# Tuning a minibinder against a BadM/Rrf2 family transcriptional regulator

The target is a transcriptional regulator of the BadM/Rrf2 family.

Target sequence: MLFTRATEYALLALVVIAKEERPLGTDYLSRRLNISRSFLAKILQALAKQDILKSYKGASGGFQLARPANQLSIKEISTAAEGKGVNIFDCSSDQACCPSNKGDFCTLWPFLNKLQTRVDDFLEELTLQDLME

Starting binder sequence: GRAEELRELIEIFENIFRELARKYDYDEDEVLRAFRRLARNYRFYIGRGERRGIAELLGFIPEEDNSPRAESARATFFIAGRLFLRLARFYQ

The predicted pose of the binder on its target:
């Protein structure tokens, strides 16, 4: 709901990677995090494609952060992992999840829309470093 | 007005926390009590008290649990709690 599984796993992998001073391989991360190797590999490649991770070749290769943890926003990690941002609720287009009981029209829609903008701003400001504290 | 918007914000996050409790297999009542305590005291936790408020929020996750489930839950509940406080700030 708040995040997809892809974003969740991306955040977990990034926290582990950020704490190590050496590149970490997919097999190690898969075992450490109990995430299927194929799914994790897809996530790590997506993060590398967006310059969140840098990949290294060789027996001691793997992935490291491409930028410092305090320069990696949660919003960009989420976008890279799944191709869209965080959505607090599913009523952005059809209002079906309106918290009021007013049927097809939600009087709270302007509030929810404003709320989503503030969520986006917050996720742009929140960084990987904030998760590690 | 502002009081109504704050009440709706709290209700939205109650639903988020309930769904997260189910997702990670934590007791829903315990998780909701933790969130409601954060929401009731949000003015105290905004700013310098935020770290303590979030630590108290996550108290239903045993500190010694280093499983991937617990780590995922900590990250997700941390973000949800931080987000709630940042949004609640507009109603202070």
């Amino acid at each position: 709901m708040l995040f997809t599984r892809a974003t969740e796993y991306a955040l977990l992998a990034l926290v582990v990677i950020a704490k190590e001073e050496r590149p970490l391989g997919t097999d190690y991360l898969s075992r450490r995090l109990n995430i299927s190797r194929s799914f994790l590999a897809k996530i790590l490649q997506a993060l590398a494609k967006q310059d969140i991770l840098k990949s290294y070749k060789g027996a001691s290769g793997g992935f490291q952060l491409a930028r410092p943890a305090n320069q990696l926003s949660i919003k960009e990690i989420s976008t890279a992992a799944e191709g869209k941002g965080v959505n607090i609720f599913d009523c952005s287009s059809d209002q079906a999840c309106c918290p009021s009981n007013k049927g097809d029209f939600c009087t709270l829609w302007p509030f929810l829309n404003k709320l989503q903008t503030r969520v986006d701003d917050f996720l742009e400001e929140l960084t990987l470093q904030d998760l590690m504290e | 007005g502002r009081a109504e918007e704050l009440r709706e914000l709290i209700e939205i996050f109650e639903n988020i926390f309930r769904e997260l409790a189910r997702k990670y297999d934590y007791d829903e009542d315990e998780v909701l009590r933790a969130f409601r305590r954060l929401a009731r005291n949000y003015r105290f936790y905004i700013g310098r008290g935020e770290r303590r408020g979030i630590a108290e929020l996550l108290g239903f996750i045993p500190e010694e649990d280093n499983s991937p489930r617990a780590e995922s839950a900590r990250a997700t509940f941390f973000i949800a709690g931080r987000l709630f406080l940042r949004l609640a700030r507009f109603y202070q």

All structures and changes in binding described here come from computation, not measurement.

## 1. E5Y and E71G

What happens when two binder glutamates become tyrosine and glycine?

Prediction: The variant greatly underperforms the starting design in silico. Originally, binder E5 in helix 1 rests on target F111 and forms a salt bridge with K114, while binder E71 in helix 4 grazes target L12. The variant cannot be placed reliably, so contacts offer no explanation, though glycine may destabilize the helix. The start remains the baseline.

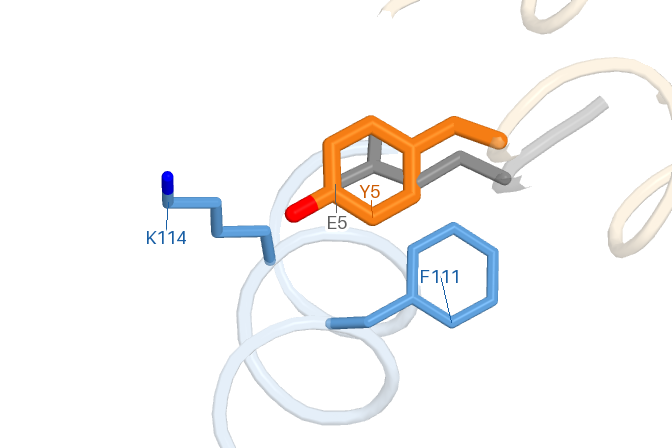
E5Y near target F111 and K114, with the old side chain gray, the new one orange and target residues blue. These views use one predicted model apiece and draw its polar contacts as dashes; the description keeps to bonds found in a majority of the models.

## 2. K23R

Does it matter which positive residue sits at this position in helix 1?

Prediction: K23R is computed to be favorable and joins the baseline. Arginine keeps lysine's salt bridge to target E8, adds hydrogen bonds to the backbone of target F3 and T4, and leans against R5. Its extra hydrogen-bond donors appear to outweigh the nearby positive charge of R5.

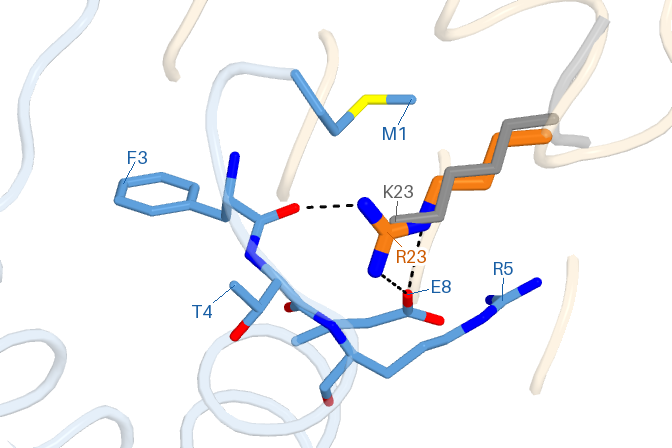
K23R beside target F3, T4, R5 and E8.

## 3. E19Q

What comes of neutralizing a glutamate in helix 1?

Prediction: E19Q is about level by the score and is not kept. Glutamate lies against target M1, whereas glutamine only brushes it, and binder I16 loses contact with target I88. These losses seem tolerable.

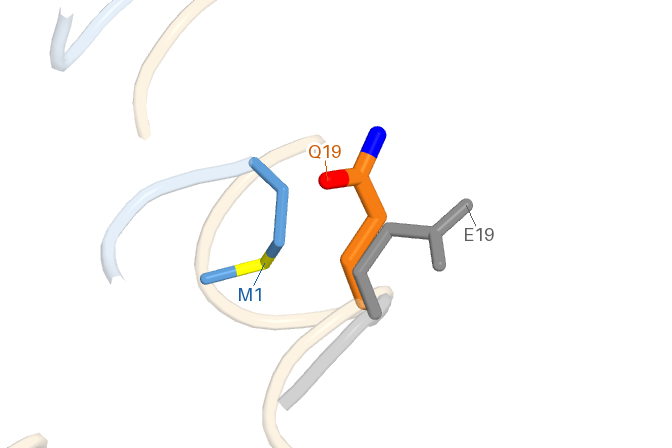
E19Q beside target M1.

## 4. F78W and Y91R

How does helix 4 fare with one ring enlarged and another replaced by arginine?

Prediction: The pair is far inferior by the score and is dropped. Binder W78 retains phenylalanine's contacts with target D130 and L131 and adds L126. Binder R91 gives up tyrosine's faint touch on target F111 and R118, and the salt bridge from binder E5 to target K114 disappears. Either mutation could be responsible.

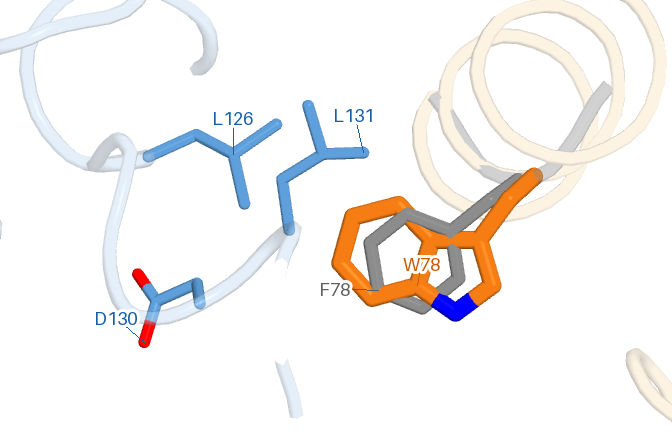
F78W with target L126, D130 and L131.

## 5. L83A

What if a leucine in helix 4 is trimmed to alanine?

Prediction: L83A is computed to be strongly unfavorable, so leucine stays. It sits against V119 and F122 on a target helix, while alanine reaches only F122. Binder I16 and E19 also lose their respective contacts with target I88 and M1. The short side chain probably leaves a hydrophobic space unfilled.

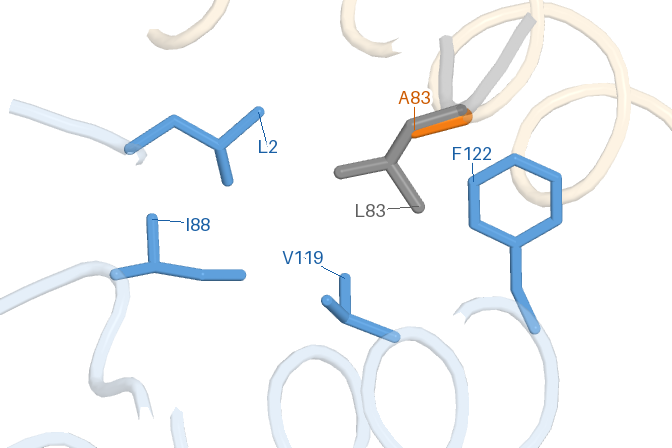
L83A among target L2, I88, V119 and F122.

## 6. E71H and Y91F

What follows from adding a histidine and removing a tyrosine hydroxyl in helix 4?

Prediction: This variant underperforms in silico and is set aside. Histidine, like glutamate, hardly reaches target L12, while binder F91 settles against target F111. Elsewhere, binder E5 loses its salt bridge and binder L87 leaves target V119. Those losses may contribute, but neither mutation can be singled out.

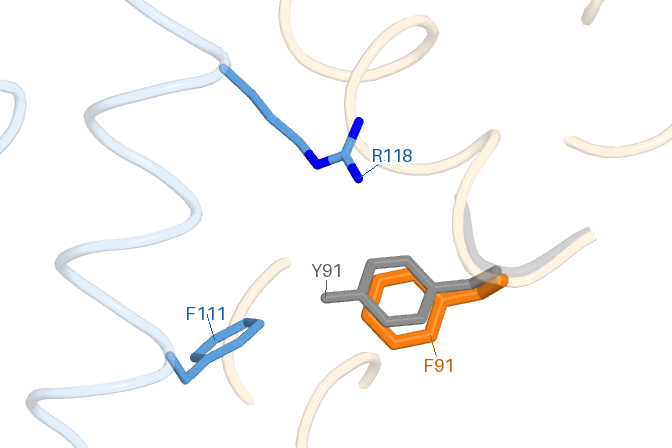
Y91F near target F111 and R118.

## 7. A80Y

How does a bulky tyrosine compare with alanine at this site in helix 4?

Prediction: A80Y is superior by the score and is carried forward. Alanine scarcely meets target L2, but tyrosine lies against it and hydrogen-bonds to the backbone of L2 and F3. Binder F13 also gains contact with target I88. Reaching the target's N-terminal loop plausibly more than repays the lost hydrogen bond between binder S72 and target E8.

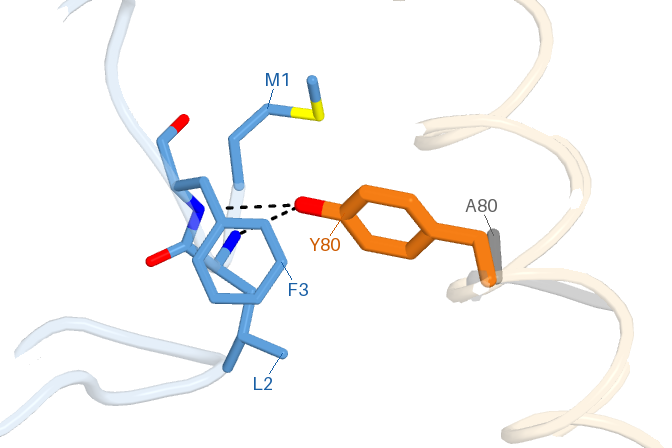
A80Y beside target M1, L2 and F3.

## 8. R86W

What is the effect of trading a charge in helix 4 for a large aromatic surface?

Prediction: R86W is computed to be roughly neutral, leaving the baseline unchanged. Arginine contacts target F122 and pairs with the charge of E125. Tryptophan instead covers target D121, F122 and E125 and hydrogen-bonds to the backbone of R118, which may offset the missing salt bridge.

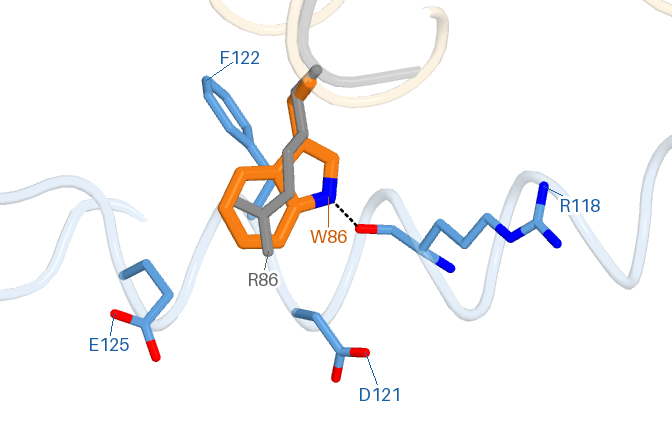
R86W with target R118, D121, F122 and E125.

## 9. T76M and Y91F

How does Y91F behave alongside a methionine in helix 4?

Prediction: The pair roughly ties the baseline in silico and is not adopted. Binder M76 presses on target E8, which threonine only skims, and binder F91 again meets target F111. Binder S72 regains its hydrogen bond to target E8, but binder R23 loses one to target F3. Gains and losses may cancel.

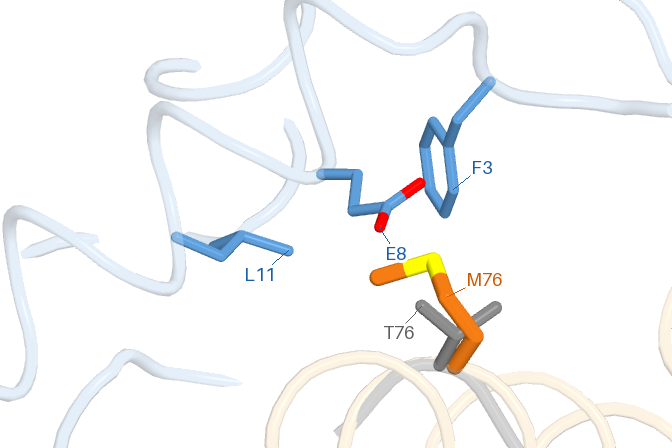
T76M near target F3, E8 and L11.

## 10. A75I and R86Y

What do an isoleucine and a tyrosine do together in helix 4?

Prediction: The variant outperforms the baseline in silico, and both mutations are kept. Where alanine only grazes target L131, binder I75 nestles against L11, L12 and V15 on a target helix. Binder Y86 gives up the salt bridge to target E125 and rests on R118 and F122. Isoleucine's branched hydrocarbon suits its nonpolar patch, although this comparison cannot divide the credit.

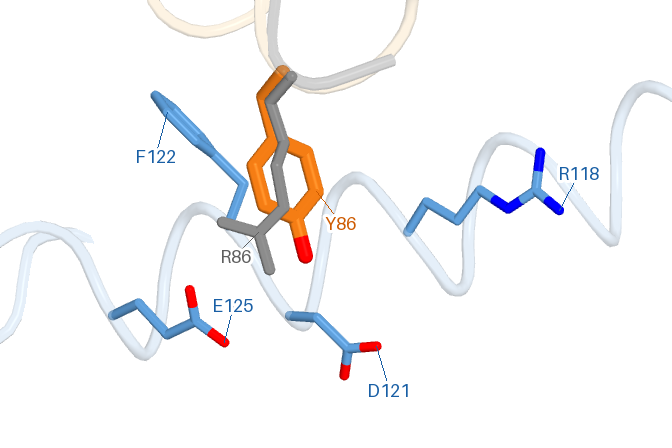
R86Y with target R118, D121, F122 and E125.

## 11. L83Y and Y86I

What if the tyrosine moves one turn along helix 4, leaving isoleucine behind?

Prediction: By the score, this variant is inferior by a wide margin and is dropped. Binder Y83 adds target I88 and L123 to leucine's contacts, while binder I86 keeps only target F122. Binder F13 and I16 both lose target I88, suggesting that the larger, more polar Y83 crowds out helix 1. Y86I may also contribute.

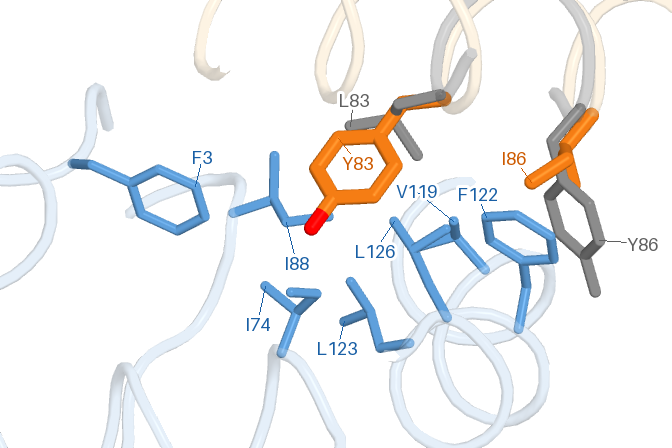
L83Y and Y86I among target I88, V119, F122 and L123.

## 12. F78N

How does a small polar residue compare with this phenylalanine in helix 4?

Prediction: F78N makes little difference in silico and is not retained. Packing against target D130 and L131 vanishes, and asparagine finds no lasting partner. A new hydrogen bond from binder R82 to the backbone of target D130 may compensate.

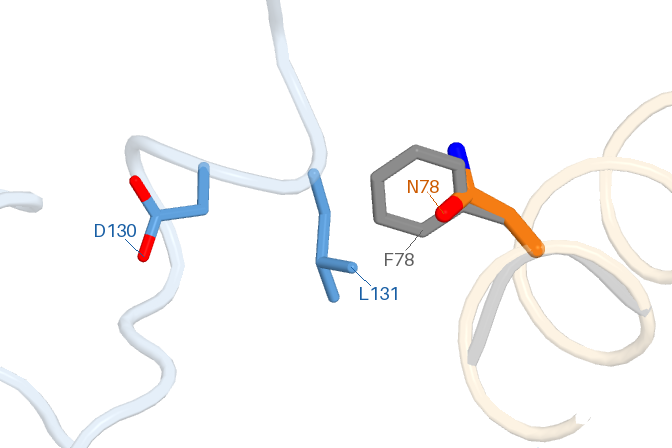
F78N near target D130 and L131.

## 13. Y86S

What happens when binder Y86 shrinks to serine?

Prediction: The two are comparable by the score, and tyrosine stays. Serine loses target R118 but still touches F122. The ring thus seems dispensable, which points to A75I as the likelier source of the gain in variant 10.

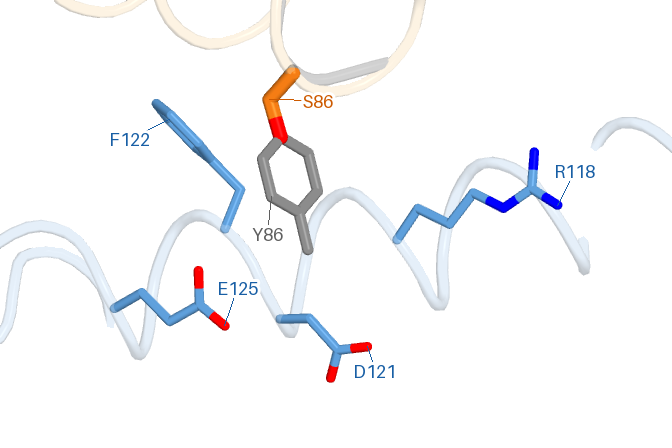
Y86S with target R118, D121, F122 and E125.

## 14. F78R

What does a long, positive side chain do at binder position 78?

Prediction: F78R is computed to be about neutral and is left out. A hydrogen bond to the backbone of target L131 replaces the ring's packing on D130 and L131. Together with F78N, this suggests that the position does not require an aromatic residue.

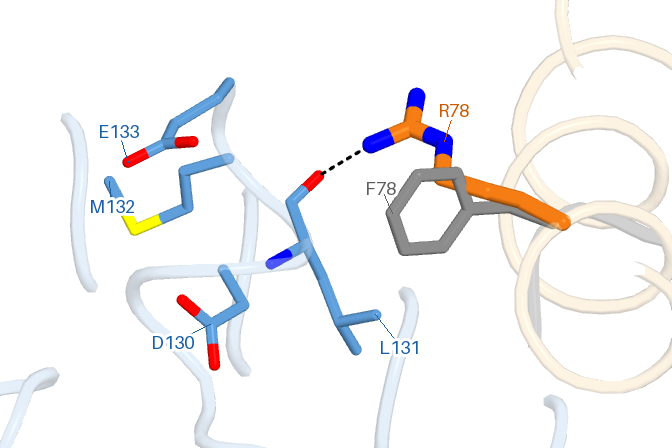
F78R near target D130, L131, M132 and E133.

## 15. E5F

How does an aromatic residue at binder position 5 fare on its own?

Prediction: E5F performs much like the baseline in silico, so glutamate remains. Phenylalanine keeps the contact with target F111 but cannot form the salt bridge to K114. This tolerance casts suspicion on E71G in variant 1, though both the ring and the baseline differ there.

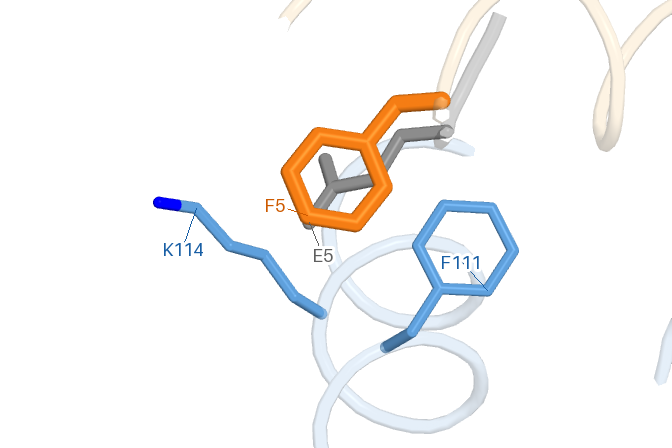
E5F beside target F111 and K114.

## 16. F90D

What if a ring late in helix 4 gives way to a negative charge?

Prediction: F90D is essentially even by the score and is not carried forward. Phenylalanine lies along target R118, whereas aspartate forms a salt bridge with it. Arginine offers both a packing surface and a charge, and either seems usable here.

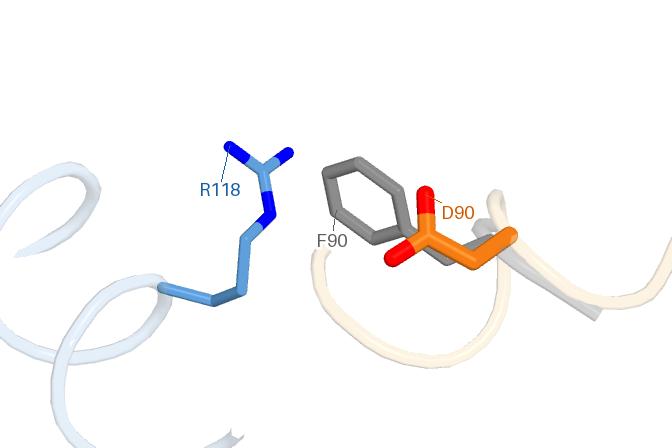
F90D beside target R118.

## 17. E5D

Does the length of the acidic side chain at binder position 5 matter?

Prediction: The computed effect of E5D is negligible, and the baseline stands. The shorter aspartate still touches target F111 but loses the salt bridge to K114, while binder Y91 gains contact with target F111. As with E5F, the bridge appears optional.

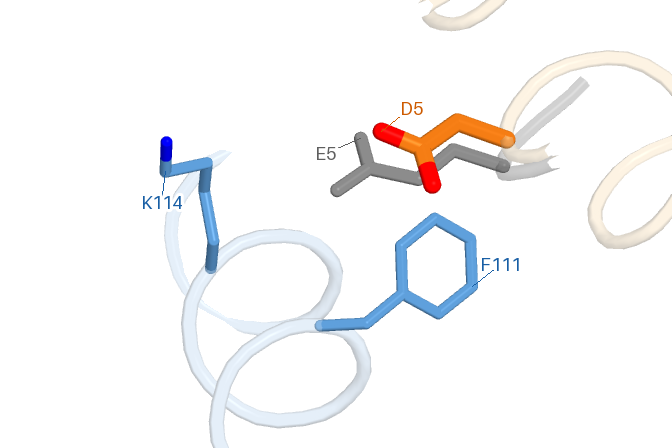
E5D beside target F111 and K114.

## 18. I79V and L87F

What results from shrinking one hydrophobic residue in helix 4 and enlarging another?

Prediction: The combination is computed to be unfavorable and is not kept. Binder V79 holds target F3 and L126 but loses L131. Binder F87 meets target L115, R118 and V119, just as leucine does, yet binder F13 and I16 lose target I88. A gap at position 79, crowding at 87, or both could explain this.

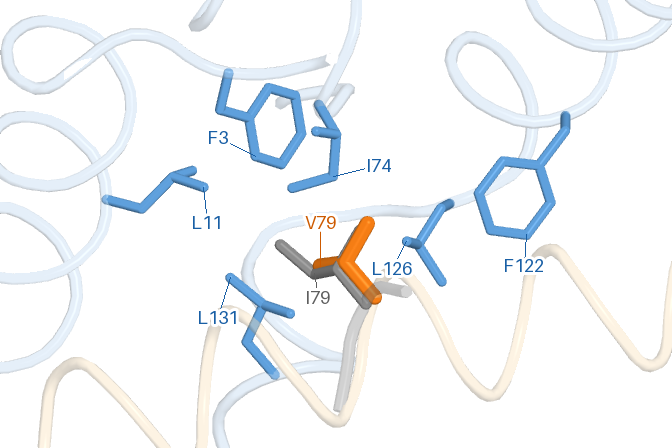
I79V among target F3, L126 and L131.

## The final design

The best design is variant 10, which carries K23R, A75I, A80Y and R86Y. It far outperforms the start in silico, and its interface is predicted with confidence.

Final binder sequence: GRAEELRELIEIFENIFRELARRYDYDEDEVLRAFRRLARNYRFYIGRGERRGIAELLGFIPEEDNSPRAESARITFFIYGRLFLYLARFYQ

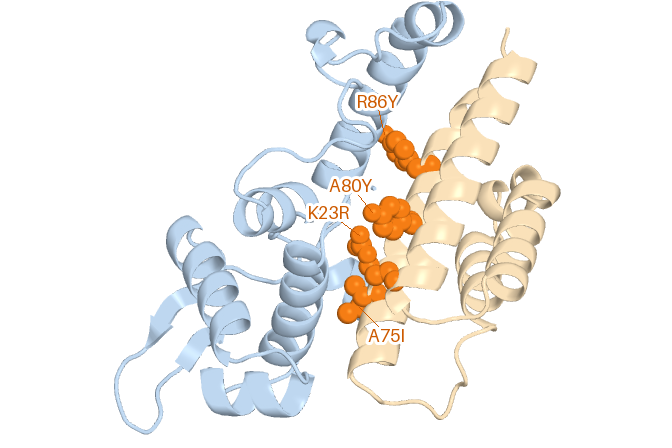
The final complex, with the target pale blue, the binder pale orange and side chains that differ from the start as orange spheres.

## What this target wants from a binder

The predictions favor medium-sized aliphatic side chains along binder helix 4: I75 against target L11, L12 and V15; I79 against target F3, L126 and L131; and L83 and L87 against the target helix bearing L115, V119 and F122. They also favor long side chains that hydrogen-bond to the target's N-terminal backbone, namely binder Y80 and R23, with R23 also pairing with target E8.

Binder positions 5, 78, 86 and 90 are more permissive, accepting each single substitution tried with little change in predicted binding.

The clearest thing to avoid is trimming binder L83 to alanine. The predictions also disfavor E5Y with E71G, E71H with Y91F, F78W with Y91R, L83Y with Y86I, and I79V with L87F, without isolating either partner. Several of these variants add local contacts while binder helix 1 loses its own with target I88, so a larger side chain is best judged by its modelled effect on the whole interface.